The starting design is an antibody Fv modelled against YqfC, a bacterial sporulation protein. Residues are numbered sequentially along each chain, not by an antibody convention.

Target: MKMIDKIKNYIYDPKMSVHIYKNKVNIVNYVEIEHFDSNKVIVSTDDGNITVEGKNLVVSKLLGNEILISGDIKQIELR

Starting design: VH: EVQLVESGGNLVQPGGSLRLSCEVSGFTVSQNFMSWVRQAPGQGLEWLSIILSPNYIYYAESVKDRFTISRPDSKNTLYLQMNSLRAEDTGTYFCARLTISRRSKKDVWGQGTTVTVSS VL: DIQMTQSPSSLSASVGDRVTITCQASQDIQGFLNWYQQKPGKAPKLLIYGADNLGTGVSSKFSGSGSGTHFTLTISSLQPEDIATYYCQQYYQIPYSFGGGTKVEIK

Computed backbone of the complex, before any changes:
């Protein structure tokens, strides 16, 4: 029951989306940038944090609640 | 303990150049989005430029192609190179980290440096 | 680009009055709007961020509201220390932009 509700929230959360491309990650409807350096970017959402790890990470686009991260992306975690 | 200190404001003739500096303490400039904002005497605030990251820099149309923002890696300092200065560029120039979140404030401003463009 | 139209450009009110300042965006900026207070010779001070959140150390006599294209700043009881110019500023889209300002004075 609790697991089914978490699956529904993940599927039907219109506030947050993560779009992964070669060497780019676009995060739409994030809440806050918690940390940013060339190796790690952490953003928060209503349902936890998204961590992007890699090398030579830069912010290449910023719009309201949308951030585009470019670089050598090694790992993306949702917590 | 966060501080921004601008310098380099001066009197200059039209067509001249100036470089403004903003020394930053309390945070790492390269891990933040930094802006320049100016204010003409008796007038409102005008956003001029933001640097998101190396090679991702944006300018207001009023200063595009005349002004260049930069932040060298070896210094925790933001610069504004101003070329082809005009009388309308007269004002106080602020270095700022502006709030970009709806959930937390990030605002930090310097006290400004005054530029006067006059014959 | 997004233009911010602020009104009134100036106002005079009595001590204790409720003051309302408005800001209109030329397109939808959701809630990505700041309000600043600036006193003569000083840097702007952030009062409200995200349309309706108080900045750190800001008195609760200040409040913000609005979404989309229409926003208000309210001072619940005007005092002499509130004499300043007030600016709205959108940060939905680069280039960012400020309203023209509202100068608030005491009668």

Heavy Phe33, Leu52, Ser53 and Tyr56 cover a largely nonpolar target patch of Ile33, Val58, Val59, Ser60 and Leu62, while heavy Gln31 rests against target Asp37. Heavy CDR-H3 supplies polar contacts to target Val31, Glu32 and Asp46, and the light chain meets target Leu63, Gly64 and Asn65. Every structure and effect described here is computed rather than measured. Each mutant is compared with its parent, the best design up to that point.

Arginine in place of heavy Ser53 presumably leaves binding on par with the parent. The serine lies against target Val58 and hydrogen-bonds to the backbone of Val59, whereas the arginine only grazes target Phe36. Heavy Tyr56 picks up target Val59, which may offset the loss.

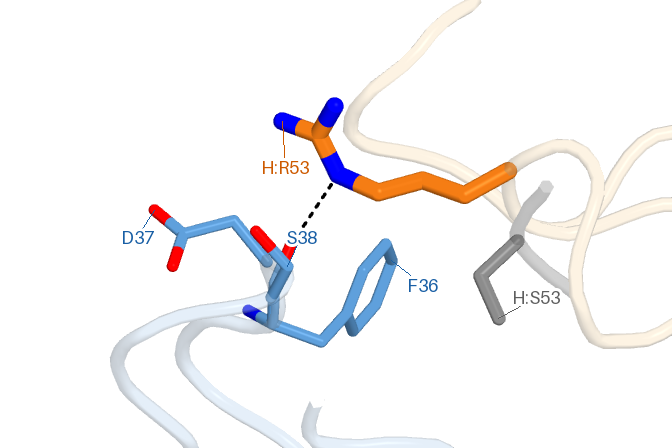
Arginine in place of heavy Ser53 near target Phe36, Asp37 and Ser38, with the old side chain gray, the new one orange and the target blue. These views use one predicted model apiece and draw its polar contacts as dashes; only those that persist from model to model count as bonds in the text.

With aspartate in place of heavy Leu52 and phenylalanine in place of light Tyr91, the next mutant underperforms the parent in predicted binding. Position 52 gives up its packing on target Leu62, although light Phe91 and heavy Ile100 gain contacts with target Lys61. A charge beside a nonpolar patch is a plausible cause, but the pair does not isolate it.

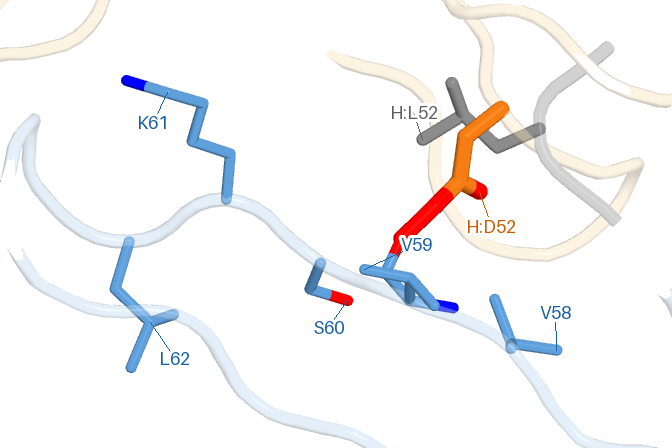
Aspartate in place of heavy Leu52, with target Val58 through Leu62.

Glycine in place of heavy Asn55 makes for a better predicted binder. Neither residue holds a steady contact with the target, but heavy Tyr58 gains a hydrogen bond to the backbone of target Ser60. Glycine allows backbone angles that other residues resist, so it may let CDR-H2 settle more comfortably. This mutant becomes the parent.

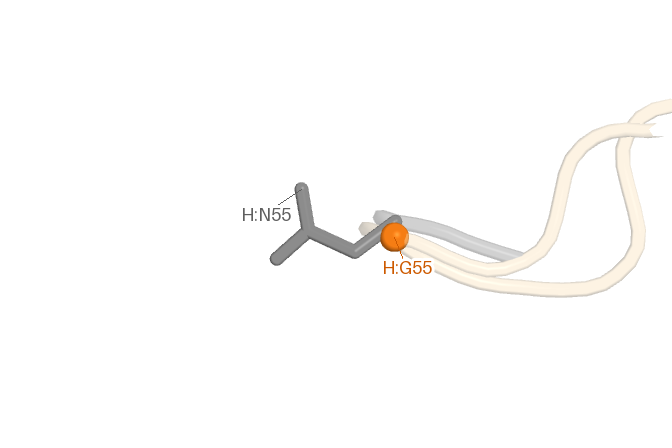
Glycine in place of heavy Asn55, with no target residue near enough to draw.

Taken on its own, tyrosine in place of heavy Leu52 appears in the model to disfavor binding strongly. Leucine fits against target Val59 and Leu62, while tyrosine merely brushes Phe36. Heavy Phe33 loses target Val59, and heavy Ser53 loses both its packing and its hydrogen bond. The ring is probably too large for the site and unseats its neighbors.

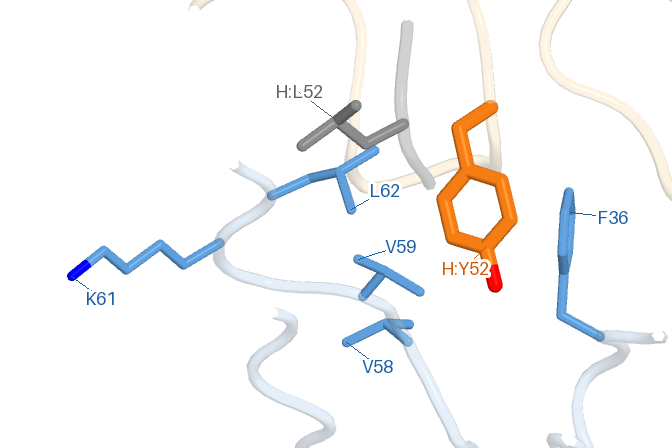
Tyrosine in place of heavy Leu52, with target Phe36, Val58, Val59, Lys61 and Leu62.

For aspartate in place of heavy Leu52, now alone, the computed call is strongly unfavorable. The leucine's packing on target Val59 and Leu62 gives way to a complex that cannot be modelled with confidence, so no new contacts can be assigned. Together with the tyrosine result, this suggests that the site needs a nonpolar side chain of moderate size.

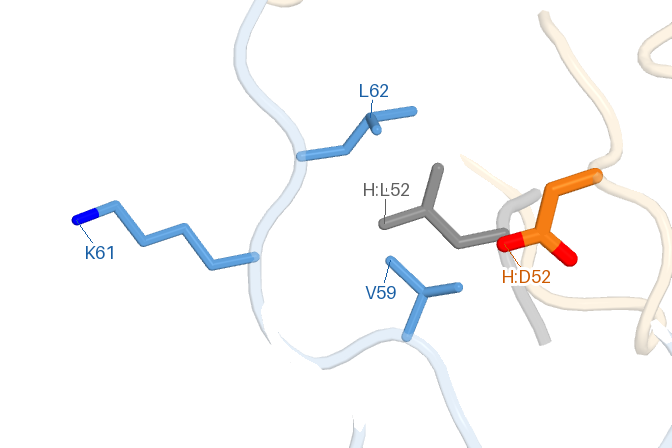
Aspartate in place of heavy Leu52, with target Val59, Lys61 and Leu62.

Lysine in place of heavy Arg102, together with glutamine in place of light Phe32, probably leaves the antibody binding far less tightly. The lysine keeps the positive charge but not the arginine's salt bridge to target Asp46. The glutamine still lies against target Gly64 and Asn65, yet heavy Phe33 and Leu52 both release target Leu62. The disturbance evidently spreads, and neither mutation can be singled out.

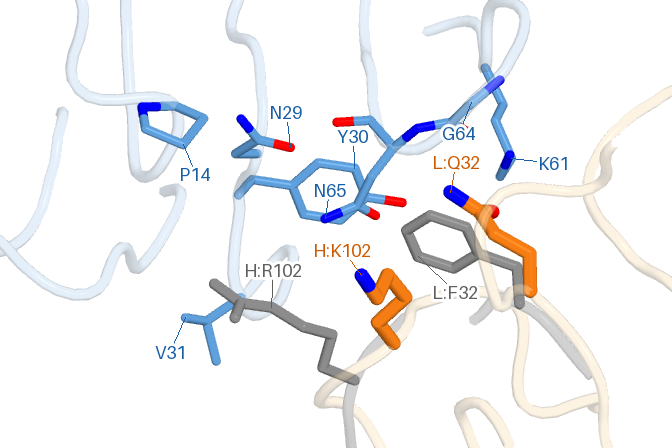
Lysine in place of heavy Arg102 and glutamine in place of light Phe32, with target residues including Tyr30, Val31, Gly64 and Asn65.

Leucine in place of light Phe32 presumably gives a binder about equal to the parent. It keeps the contact with target Gly64 and drops that with Asn65. An aromatic ring seems unnecessary for covering this loop.

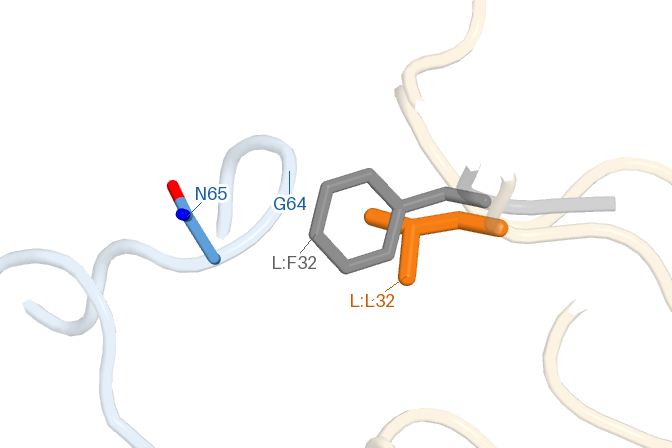
Leucine in place of light Phe32, with target Gly64 and Asn65.

Combining lysine in place of heavy Pro54 with leucine in place of light Phe32 roughly matches the parent in predicted binding. Like the proline, the lysine only skims target Val58, and the leucine here covers both target Gly64 and Asn65. Position 54 may be tolerant because it contributes so little contact.

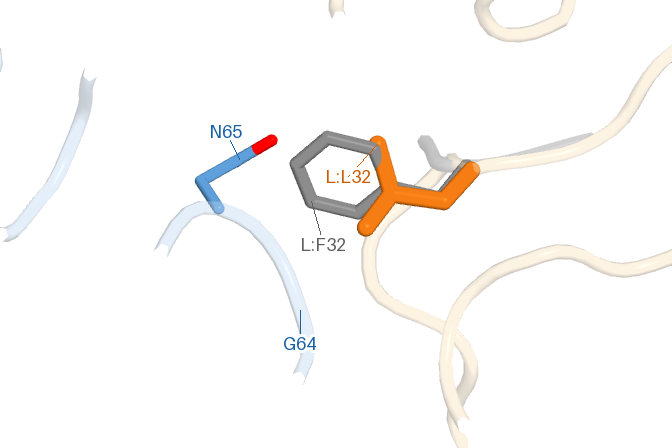
Leucine in place of light Phe32 in the double mutant, with target Gly64 and Asn65.

Valine in place of heavy Ile100 makes for a better binder in the model. Isoleucine has only glancing contact with target Tyr30, Ile33 and Leu62, whereas valine packs against Leu62. Heavy Gln31 gains target Phe36 and light Tyr92 gains target Leu63 and Gly64, although heavy Lys106 loses its salt bridge to target Glu32. Removing one carbon may let the surfaces close together. The mutation is carried forward.

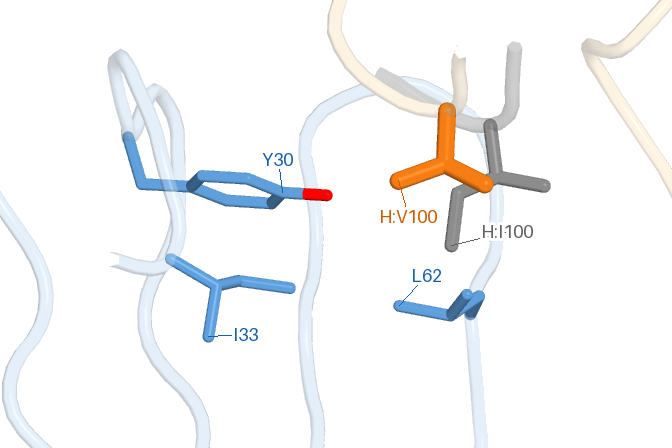
Valine in place of heavy Ile100, with target Tyr30, Ile33 and Leu62.

Tryptophan in place of light Tyr96 appears neutral for predicted binding. The tyrosine's faint contact with target Leu62 disappears, and the larger ring finds no lasting replacement. The salt bridge from heavy Lys106 to target Glu32 returns without evident benefit.

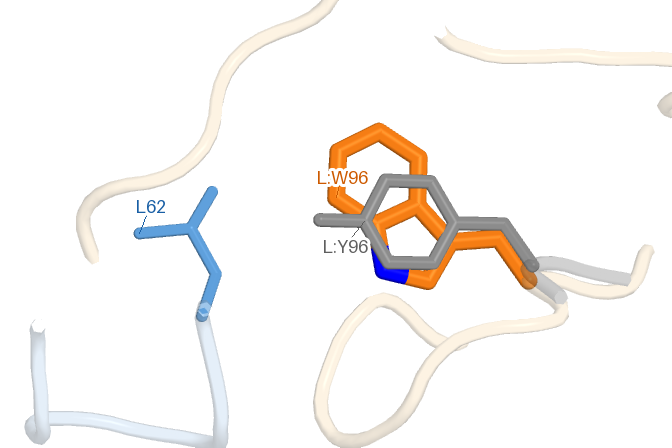
Tryptophan in place of light Tyr96, with target Leu62.

The computed verdict on valine in place of heavy Gln31 is strongly unfavorable. Glutamine lies along target Phe36 and Asp37, but valine scarcely reaches Phe36. CDR-H2 also shifts, with heavy Ser53 and Tyr56 leaving target Val58 for other contacts. A short, branched side chain apparently cannot replace the reach and polarity of glutamine at this edge.

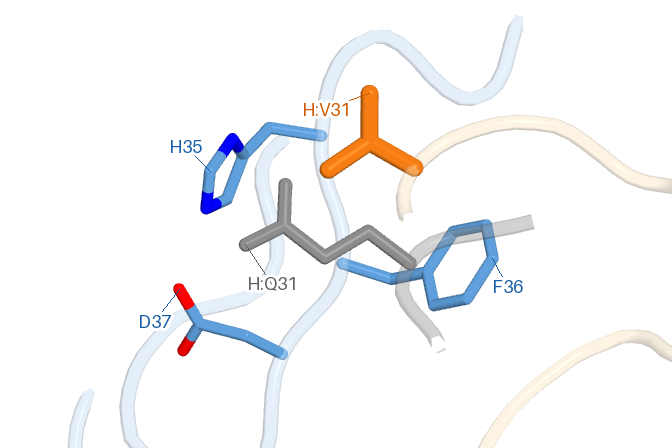
Valine in place of heavy Gln31, with target His35, Phe36 and Asp37.

Alanine in place of light Gly55 probably leaves the antibody binding about as tightly. Neither residue engages the target steadily. Heavy Ser101 loses its hydrogen bond to the backbone of target Val31 at no clear cost.

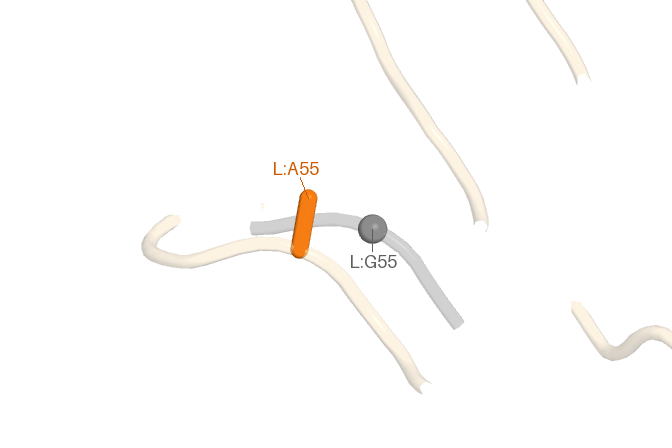
Alanine in place of light Gly55, with no target residue near enough to draw.

Glycine in place of heavy Ser101, with isoleucine in place of light Tyr92, presumably makes the binder superior to the parent. The glycine gives up the hydrogen bond to target Val31. The isoleucine sheds the tyrosine's packing on target Leu63 and Gly64 but keeps the backbone hydrogen bond to Gly64. Other contacts fade too, including that of heavy Tyr58 with target Ser60, so the contacts do not explain the gain. Both mutations pass into the new parent, with neither individually credited.

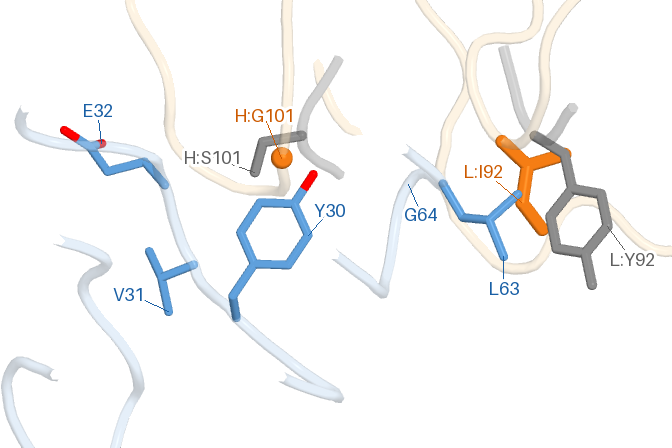
Glycine in place of heavy Ser101 and isoleucine in place of light Tyr92, with target Tyr30, Val31, Glu32, Leu63 and Gly64.

Lysine in place of heavy Ser104 about matches the parent in predicted binding. Where serine hardly meets target Glu32, lysine packs and hydrogen-bonds there and forms a salt bridge with Glu34. Heavy Arg103 and Lys106 also engage target Glu32. Such charged contacts may only repay the cost of shedding water and ordering long side chains.

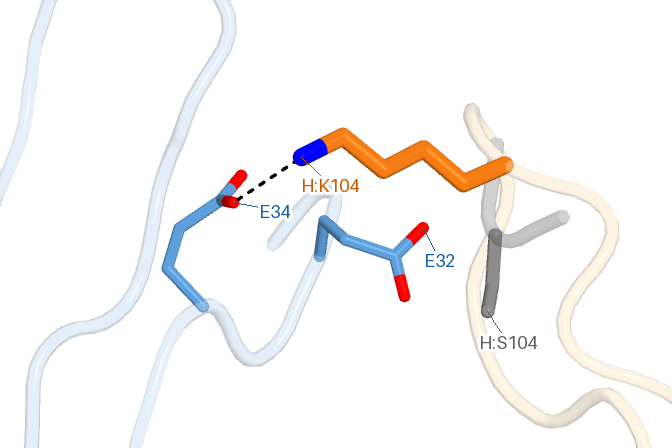
Lysine in place of heavy Ser104, with target Glu32 and Glu34.

Tyrosine in place of both light Phe32 and light Ile94 makes for a worse predicted binder. Light Tyr32 retains target Gly64 and Asn65. Light Tyr94 turns a marginal contact with target Leu62 into a hydrogen bond to its backbone and also packs on Leu63. However, light Ile92 loses its backbone bond to target Gly64, which may outweigh these gains.

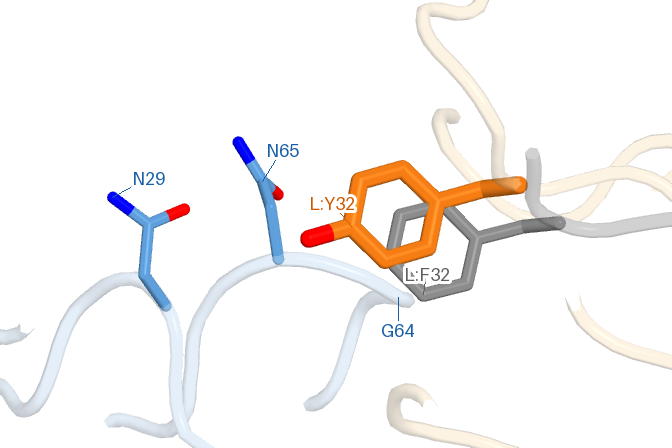
Tyrosine in place of light Phe32, with target Asn29, Gly64 and Asn65.

Taken together, phenylalanine in place of heavy Ser53 and leucine in place of light Phe32 appear in the model to disfavor binding strongly. The ring leaves target Val58 for Phe36, Asp37, Ser38 and Val59, keeping a backbone bond to Val59. Heavy Gln31 loses target Phe36 and Asp37, heavy Tyr56 loses target Val58, and light Leu32 holds only target Gly64. Since the leucine is neutral in an earlier parent, suspicion falls on the ring. Arginine is tolerated at position 53, so displacement of heavy Gln31 is a likelier cause than size alone.

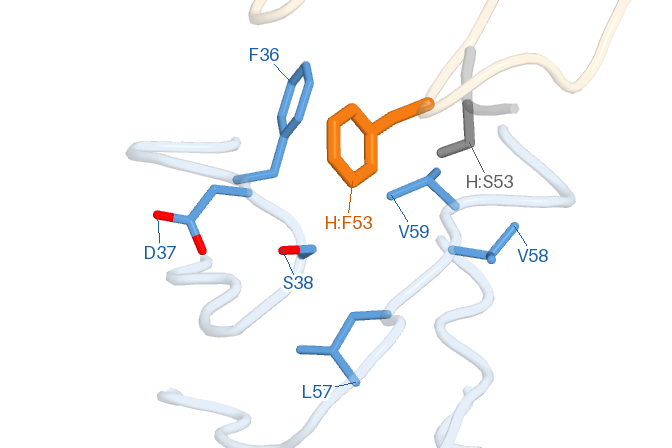
Phenylalanine in place of heavy Ser53, with target Phe36 through Ser38 and Leu57 through Val59.

For leucine in place of light Phe32 with methionine in place of light Gln93, the computed call is unfavorable. The leucine retains target Gly64 and Asn65, and the methionine, like the glutamine, only brushes target Leu63. The heavy chain even gains a few contacts, so the contacts leave this decline unexplained.

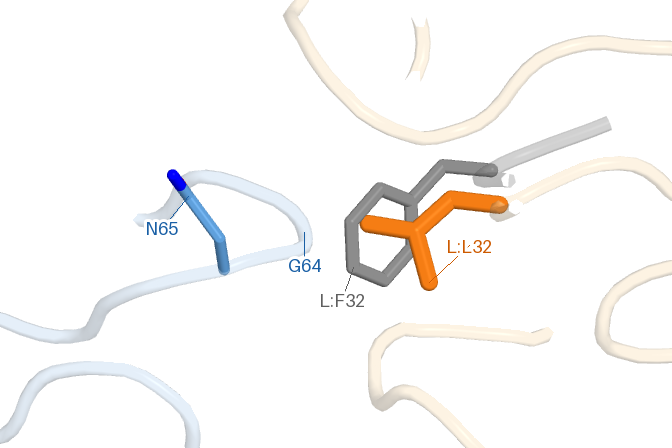
Leucine in place of light Phe32, in the mutant also carrying light Met93, with target Gly64 and Asn65.

The best design overall carries glycine in place of heavy Asn55, valine in place of heavy Ile100, glycine in place of heavy Ser101 and isoleucine in place of light Tyr92. Its interface is modelled with confidence, and its predicted binding is far better than that of the starting design.

Final design: VH: EVQLVESGGNLVQPGGSLRLSCEVSGFTVSQNFMSWVRQAPGQGLEWLSIILSPGYIYYAESVKDRFTISRPDSKNTLYLQMNSLRAEDTGTYFCARLTVGRRSKKDVWGQGTTVTVSS VL: DIQMTQSPSSLSASVGDRVTITCQASQDIQGFLNWYQQKPGKAPKLLIYGADNLGTGVSSKFSGSGSGTHFTLTISSLQPEDIATYYCQQYIQIPYSFGGGTKVEIK

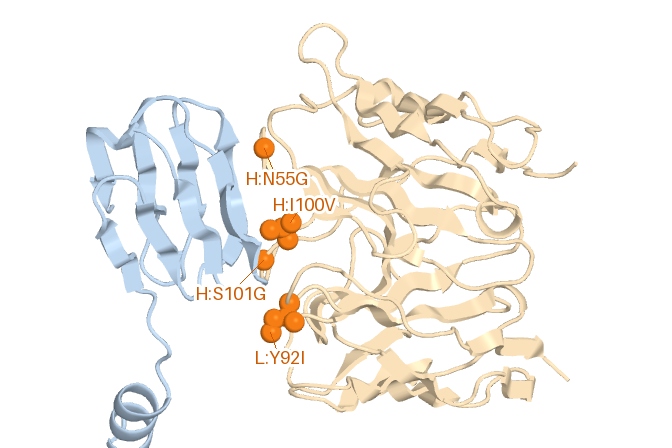
The final complex, with the target pale blue, the binder pale orange and the side chains that differ from the start as orange spheres.

Against this target, the predictions favor a closely fitted nonpolar center. Heavy Phe33, Leu52 and Val100 converge on target Leu62, with an aromatic ring at position 33 and modest aliphatic side chains at the other two. Heavy Ser53 and Tyr56 cover target Val58, and the long, polar heavy Gln31 reaches target Phe36 and Asp37. In CDR-H3, the models favor keeping heavy Arg102 and Arg103, which in the final design supply a backbone bond to target Val31 and a salt bridge to target Asp46, respectively. On the light chain, they favor nonpolar cover for target Gly64 at position 32 and an intact backbone bond from position 92. Glycine suits heavy position 55 and, alongside light Ile92, heavy position 101.

The predictions argue against aspartate or tyrosine at heavy position 52, valine at heavy position 31 and probably phenylalanine at heavy position 53. Extra salt bridges to target Glu32 and Glu34 bring no computed gain, and new contacts seem to be a poor bargain when they displace established ones.